Engineer: A binding site on an exposed beta sheet poses a chemical problem: oily and charged side chains lie side by side, and covering the former can strip water from the latter. Our target is a protein from Intrasporangiaceae annotated as polyketide cyclase / dehydrase and lipid transport, possibly one domain of it.

The target sequence: MRVGRVDVVDDTFVRGPAEDVRTALDARGLPDPGTAGWPRGCGVEEVEDRGAKGVRWVSTGRLVGSMEIWLEPVPGGTLVHHYVRGAGRHPWRSPATLARDHTVGWKRLVHEVKDEIEGRAQTAG

The starting minibinder, 65 residues long: MMEYIKRRVRELLKERGEDPDDFKIIAIHNGIVYIRVRNLDVPDDPDEGHKRPKSIMVPLAILLQ

The two are predicted to dock like this:
């Protein structure tokens, strides 16, 4: 059992309103742990839906802790903040590996959202 | 150029009383630099997570002068 802290902080700029970002995230099945690269063997339960501001979850199993997406409106678009904090409890993957794997999965997902929203803006003329 | 921009950001944060050693440039878009900094004043409230970073925006022109 590999036990220890997992701490992920990621920030992505998307050229579009927070409502559109939230809609695009929902369309991809968040908070589905598999979609976000969340390790198998975790339960994820939504604890707060903040609408266009984002969502908070708690996790159990191989990662015990919390996950949040915060959508911050800024000039020119939205800053998409993602936080994962907790204790890794994986049989053979280190906490650092869990954090890295989640970050990779999250970056792929959030960049798909970014490309979709920013592609809309380019075709809206 | 990124090293120059980082140096200017560090100087700016120091001048503003922010921690010049704890920041990340999130993006540069349309002449604006989006920066994540350490947030020393995060309260416990439902719209802010516990102890989360804050964001600032700085015109690129200010950094390049």
């Amino acid at each position: 059992m590999r036990v220890g802290r997992v701490d992920v902080v990621d920030d992505t700029f998307v050229r579009g309103p927070a409502e559109d970002v939230r809609t695009a995230l929902d369309a991809r099945g968040l908070p589905d742990p598999g979609t976000a690269g969340w390790p198998r063997g975790c339960g994820v339960e939504e604890v707060e839906d903040r609408g266009a501001k984002g969502v908070r979850w708690v996790s159990t199993g191989r990662l015990v802790g919390s996950m949040e997406i915060w959508l911050e409106p800024v000039p020119g678009g939205t800053l998409v903040h993602h936080y994962v904090r907790g204790a890794g409890r994986h049989p053979w993957r280190s906490p650092a590996t869990l954090a890295r794997d989640h970050t990779v999965g999250w970056k792929r997902l959030v960049h798909e959202v970014k490309d979709e929203i920013e592609g809309r803006a380019q075709t809206a003329g | 150029m990124m090293e120059y921009i980082k140096r200017r950001v560090r100087e700016l944060l120091k001048e503003r009383g922010e921690d010049p050693d704890d920041f990340k440039i999130i993006a540069i878009h349309n002449g604006i630099v989006y920066i994540r900094v350490r947030n020393l004043d995060v309260p416990d409230d439902p719209d802010e997570g516990h102890k989360r970073p804050k964001s600032i925006m700085v015109p690129l022109a200010i950094l390049l002068q």

How does the substitution Y34R fare?

Analyst: Every structure and change in binding here is predicted, not measured. Each candidate is compared with the template, the best design so far. The starting binder has no reliable placement, so its second-strand Tyr34 has no assignable contacts. The candidate scores below it and also remains unplaced, leaving the cause unclear.

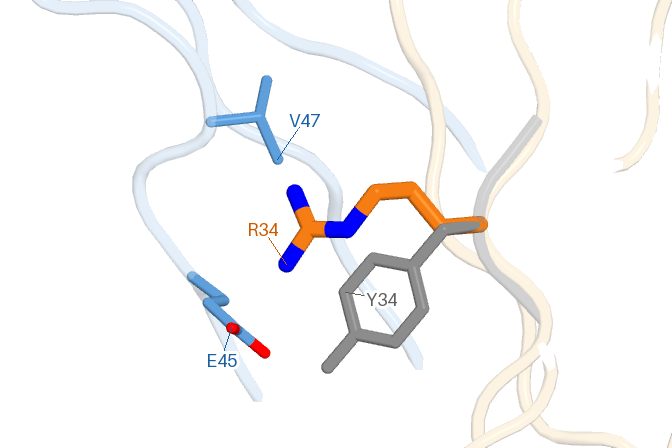
Y34R near target Glu45 and Val47, with the old binder overlaid on the new pose, the old side chain gray, the new one orange and target residues blue. The close-ups each come from a single predicted structure, whose polar contacts are dashed; the text follows the consensus of the predictions, so the two can differ.

Engineer: What about P46N, in a binder loop?

Analyst: Pro46 likewise has no known partner. The substitution is predicted to be neutral, and Asn46 makes no consistent contact.

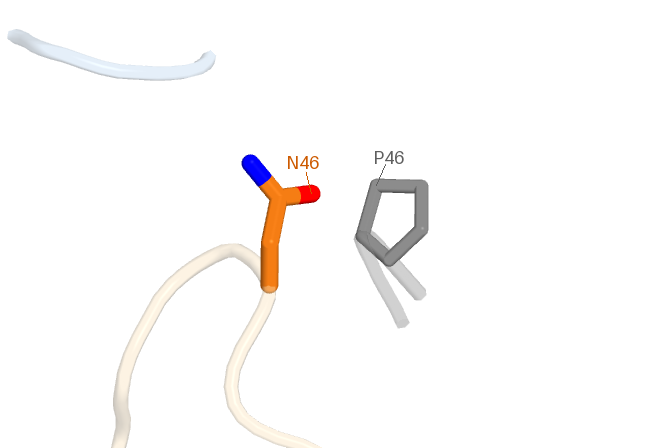
P46N, with the old binder overlaid on the new pose and no target residue close enough to draw.

Engineer: And R36N, on the second strand?

Analyst: Arg36 has no assignable contacts either. This candidate is disfavored by the calculation, with no dependable pose to explain why.

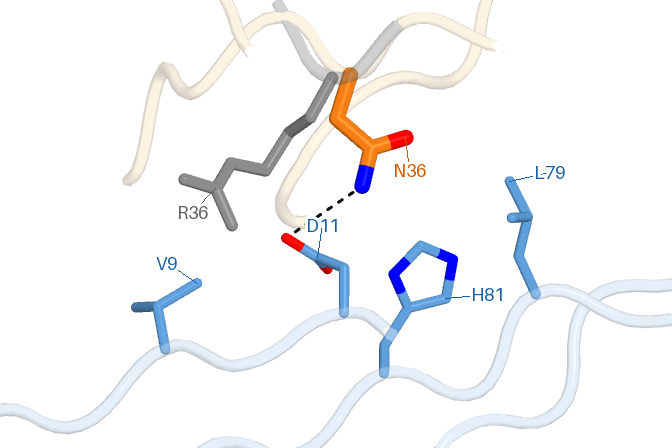
R36N with target Val9, Asp11, Leu79 and His81.

Engineer: What does H29D do on the first strand?

Analyst: His29 has no defined partner. Predicted affinity rises, and this becomes the template. Asp29 rests against target Phe13 and forms a salt bridge with target Arg15, a charge pair that probably helps settle a poorly anchored binder.

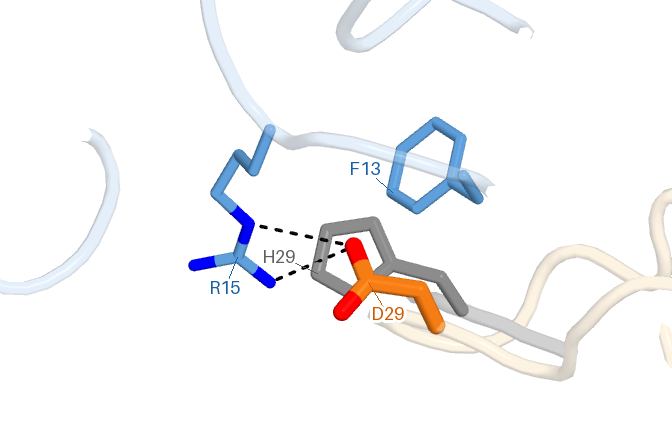
H29D with target Phe13 and Arg15.

Engineer: And F23W, on the same strand?

Analyst: Phe23 has no consistent target contact, yet the modelled interaction gets much weaker. The pose becomes uncertain, perhaps because the larger ring disturbs the binder's own fold.

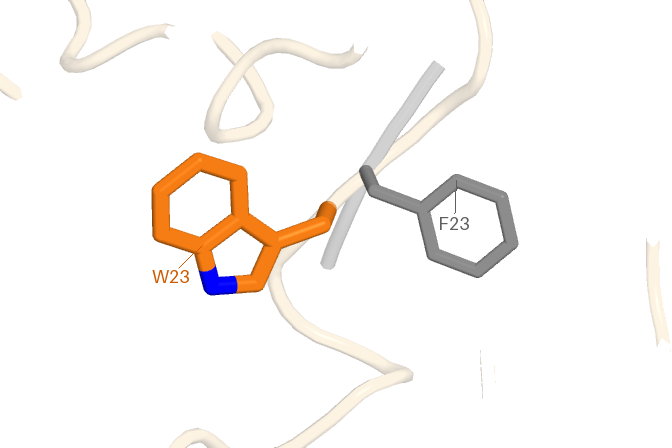
F23W overlaid on the earlier pose, with no target residue close enough to draw.

Engineer: How about D29H with P46D?

Analyst: Asp29 contacts target Phe13 and Arg15, while Pro46 grazes target Arg56. The pair is predicted to be deleterious. His29 touches both partners without the salt bridge, Asp46 brushes target Lys53, and binder Asp44 loses its bridge to target Arg85. Either lost bridge could matter.

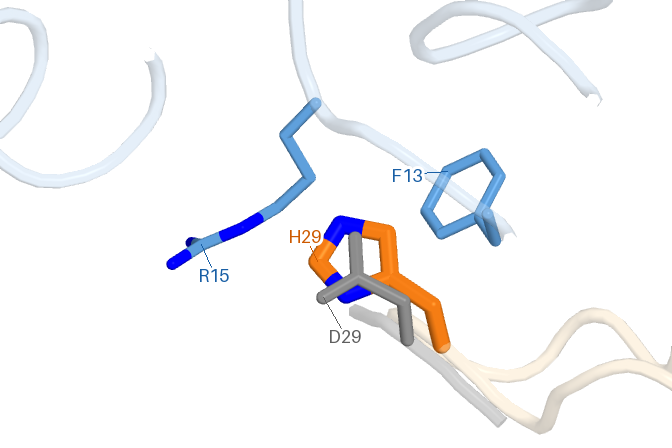
D29H with target Phe13 and Arg15.

Engineer: And D29M alone?

Analyst: It replaces the same partner of target Phe13 and Arg15. Predicted affinity falls sharply, and no reliable pose remains. Methionine is oily and uncharged, which suggests that this template depends on the charge pair.

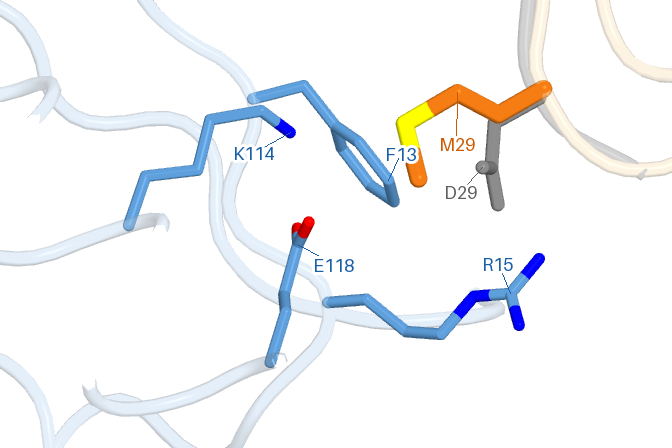
D29M overlaid on the earlier pose, with target Phe13, Arg15, Lys114 and Glu118.

Engineer: What of the loop substitutions P43I and R52I?

Analyst: Pro43 has no regular partner, and Arg52 skims target Glu68, Trp70 and Tyr83. The candidate scores far below the template and cannot be placed with confidence. Two branched, oily residues may reshape the loop, but their effects cannot be separated.

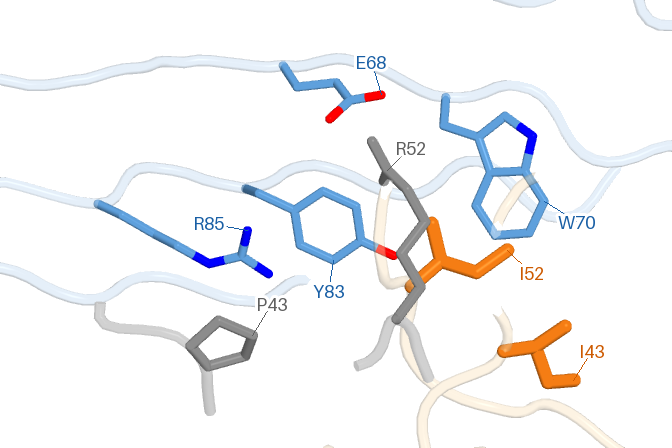
R52I and P43I with target Glu68, Trp70, Tyr83 and Arg85.

Engineer: And D29E, P46N and A61E together?

Analyst: Asp29 meets target Phe13 and Arg15, Pro46 grazes target Arg56, and Ala61, in the second helix, has no steady partner. The modelled interaction gets weaker. Glu29 keeps only Phe13, Asn46 still grazes Arg56, and Glu61 finds no partner. Binder Asp44 also loses its bridge to target Arg85. Glutamate's extra length may suit Arg15 poorly, though it is not tested alone.

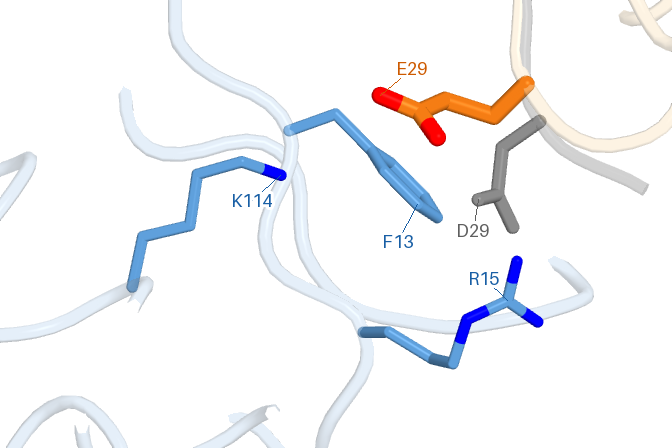
D29E with target Phe13, Arg15 and Lys114.

Engineer: How do I26W, V42R and D45T fare?

Analyst: First-strand Ile26 lies against target Asp11, Thr12 and Leu79. In the loop, Val42 touches target Arg85, and Asp45 has no consistent contact. The set is strongly disfavored by the calculation, and the pose becomes unreliable. Tryptophan may crowd its site, or Arg42 may repel Arg85.

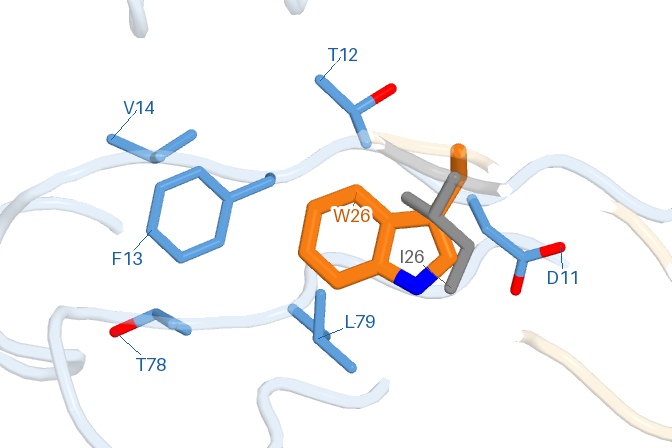
I26W overlaid on the earlier pose, with target Asp11, Thr12, Phe13 and Leu79.

Engineer: What about P46N with R52E?

Analyst: Pro46 lightly touches target Arg56, as Arg52 does target Glu68, Trp70 and Tyr83. The pair is predicted to be beneficial, and both are carried forward. The binder shifts: Glu52 and Leu40 meet Trp70, while Asn39 and the Leu40 backbone hydrogen-bond to Tyr83. Asn46 has no steady partner, and binder Asp44 loses its bridge to target Arg85. The earlier neutrality of P46N points toward position 52, but that comparison uses another template.

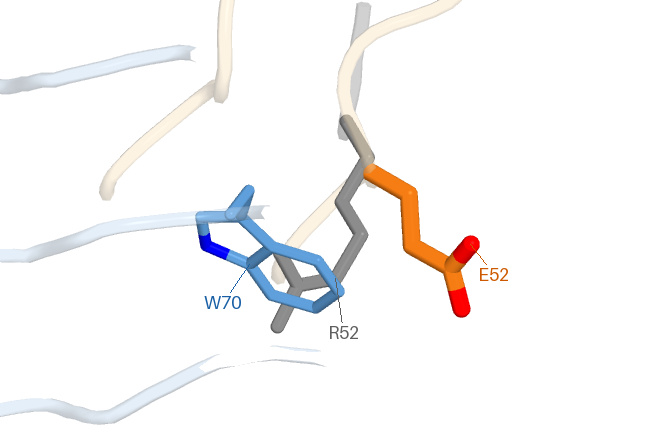
R52E with target Trp70, the old binder overlaid on the new pose.

Engineer: And P53F, on the third strand?

Analyst: Pro53 sits against target Trp70 and His81. Predicted affinity rises greatly, giving a new template. The pose shifts again, and Phe53 covers target Val9 and Tyr83, a nonpolar patch that plausibly suits a broad ring. Binder Arg36 also reaches Val9, and the binder's Gly49 backbone hydrogen-bonds to target Glu68. This apparently outweighs the costs: the Glu48 residues of both chains approach each other, and binder Lys24, Asn39 and Leu40 lose their respective links to target Asp11, Tyr83 and Trp70.

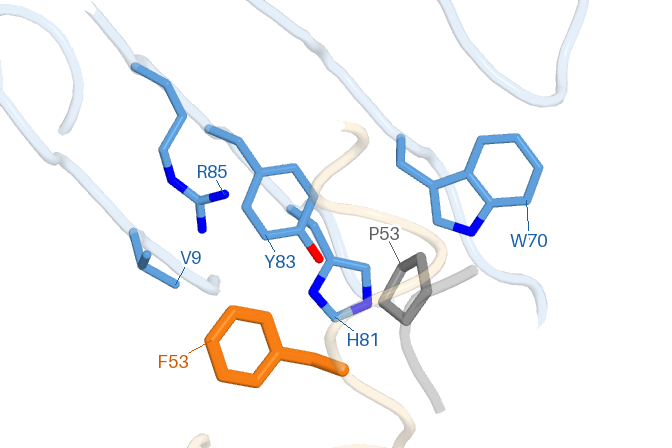
P53F with target Val9, Trp70, His81 and Tyr83.

Engineer: What happens with I26N, D47N and H50E?

Analyst: Ile26 contacts target Asp11, Thr12 and Leu79. In the loop, Asp47 bridges to target Arg56, while His50 hydrogen-bonds to target Arg50 and Glu68 and leans on Trp70. The candidate scores far below the template, with no trustworthy pose. Losing Ile26's oily surface or Asp47's charge could contribute, but no substitution is isolated.

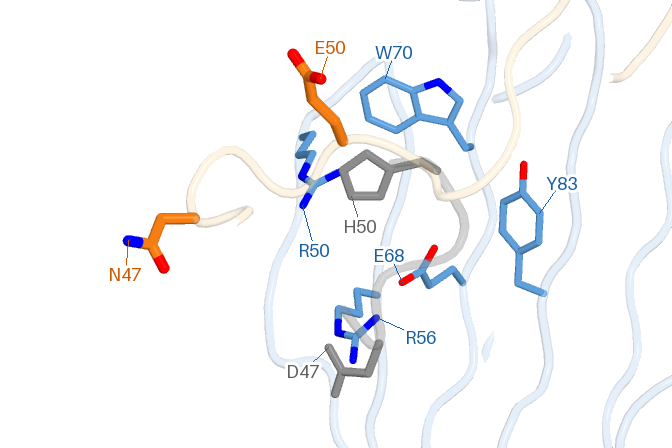
H50E and D47N overlaid on the earlier pose, with target Arg50, Arg56, Glu68 and Trp70.

Engineer: And D29H with M57L?

Analyst: Asp29 still meets target Phe13 and Arg15, and third-strand Met57 touches target Val74. Predicted affinity is about unchanged, so the template stays. His29 keeps both neighbors without the salt bridge, and Leu57 reaches target Val74 and Pro75. The effects may cancel, or the bridge may matter less now.

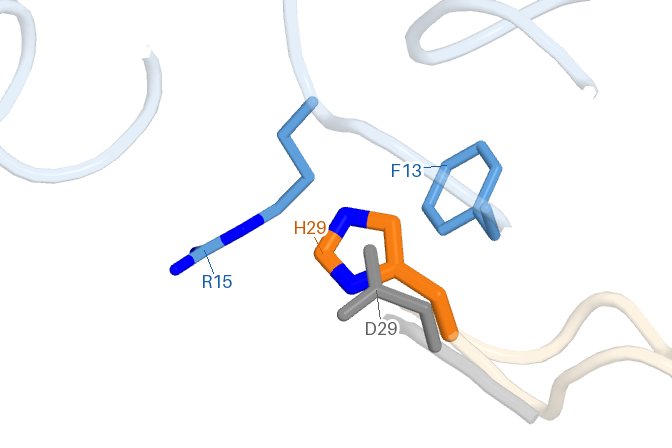
D29H with target Phe13 and Arg15.

Engineer: What does F53Q do?

Analyst: Phe53 covers target Val9 and Tyr83. Predicted affinity falls steeply, so Phe53 stays. Gln53 only skims Tyr83, and although binder His50 gains contact with that ring, binder Arg36 leaves Val9 and Asp47 loses its bridge to target Arg56. A polar amide seems a poor cover for this patch.

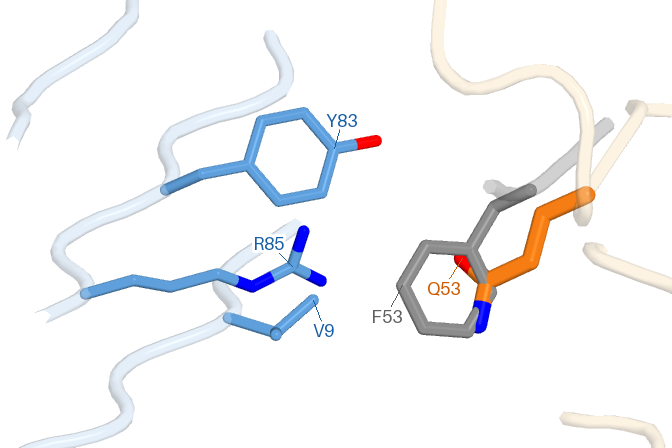
F53Q with target Val9, Tyr83 and Arg85.

Engineer: What about H50E, E52R and M57L?

Analyst: His50 engages target Arg50, Glu68 and Trp70, Glu52 now bridges to target Arg85, and Met57 touches target Val74. The modelled interaction gets stronger, and all three enter the template. Glu50 forms salt bridges with target Arg50 and Arg56, retaining the Trp70 contact and a backbone bond to Glu68. Leu57 adds target Pro75. Arg52 lies against Arg85, which gains a salt bridge from binder Asp44 and backbone hydrogen bonds from Asp44 and Asn46. Binder Asp47 loses its Arg56 bridge, and the two Glu48 residues separate. Together, the gains seem to outweigh placing like charges beside Glu68 and Arg85.

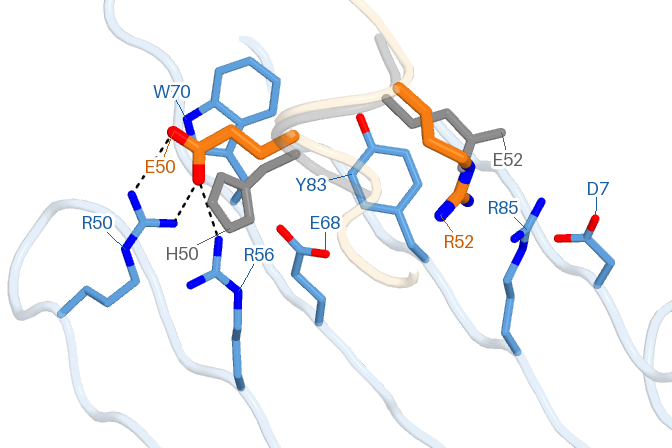
H50E and E52R with target Arg50, Arg56, Glu68, Trp70 and Arg85.

Engineer: And D29N with D45E?

Analyst: Asp29 contacts target Phe13 and bridges to Arg15, while loop residue Asp45 brushes target Arg85. The pair is predicted to be neutral and is not kept. Asn29 retains only Phe13, and Glu45 still brushes Arg85. The Arg15 bridge appears dispensable once other anchors are present.

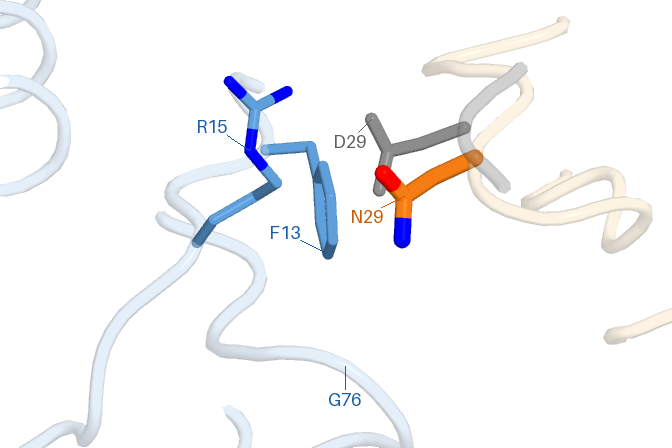
D29N with target Phe13, Arg15 and Gly76.

Engineer: How does Y34F fare?

Analyst: Tyr34 nestles among target Phe13, Val74 and Leu79 and hydrogen-bonds to the backbone of target Pro75. The candidate scores about level with the template, which stays. Phe34 keeps the nonpolar contacts without that bond, so the ring probably matters more than the hydroxyl.

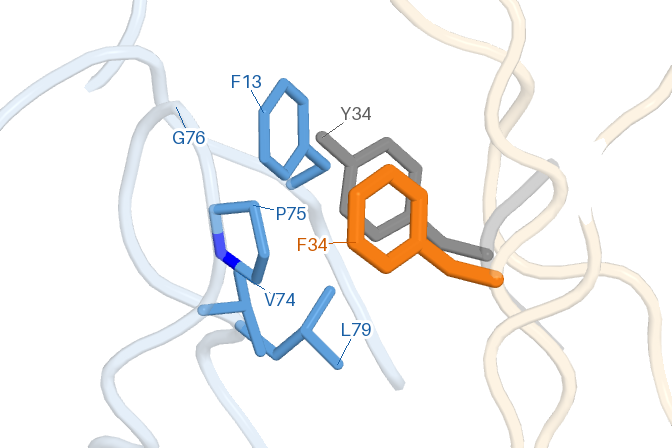
Y34F with target Phe13, Val74, Pro75 and Leu79.

Engineer: Which design is best overall?

Analyst: The design carrying H29D, P46N, H50E, P53F and M57L scores far above the start and has a confidently predicted interface.

Its sequence: MMEYIKRRVRELLKERGEDPDDFKIIAIDNGIVYIRVRNLDVPDDNDEGEKRFKSILVPLAILLQ

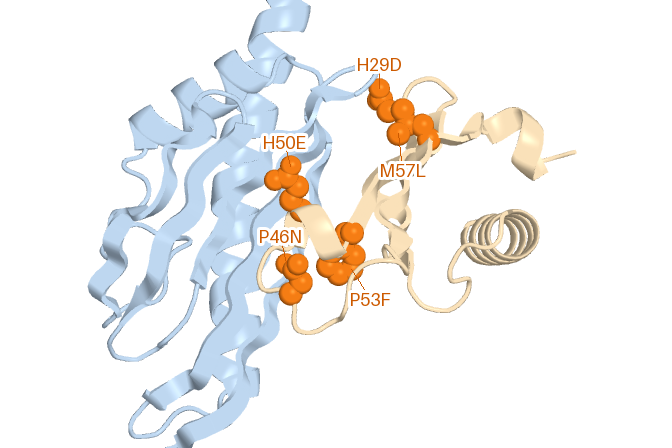
The final complex, with the target pale blue, the binder pale orange and side chains that differ from the start as orange spheres.

Engineer: What does this target want from a binder?

Analyst: The predictions favor an aromatic ring at binder position 53 over target Val9 and Tyr83, and another at 34 against target Phe13, Val74 and Leu79, with aliphatic residues at binder positions 26 and 57. Around these they favor complementary charges: binder Arg36 for target Asp11, and loop acids at 44, 48 and 50 for target Arg85, Arg56 and Arg50. Aspartate at 29, facing target Arg15, seems most useful while other anchors are few. They disfavor glutamine at 53, methionine at 29, tryptophan at 23, arginine at 34 and asparagine at 36. Bulky or polar replacements for Ile26 also look risky, though they appear only alongside other substitutions.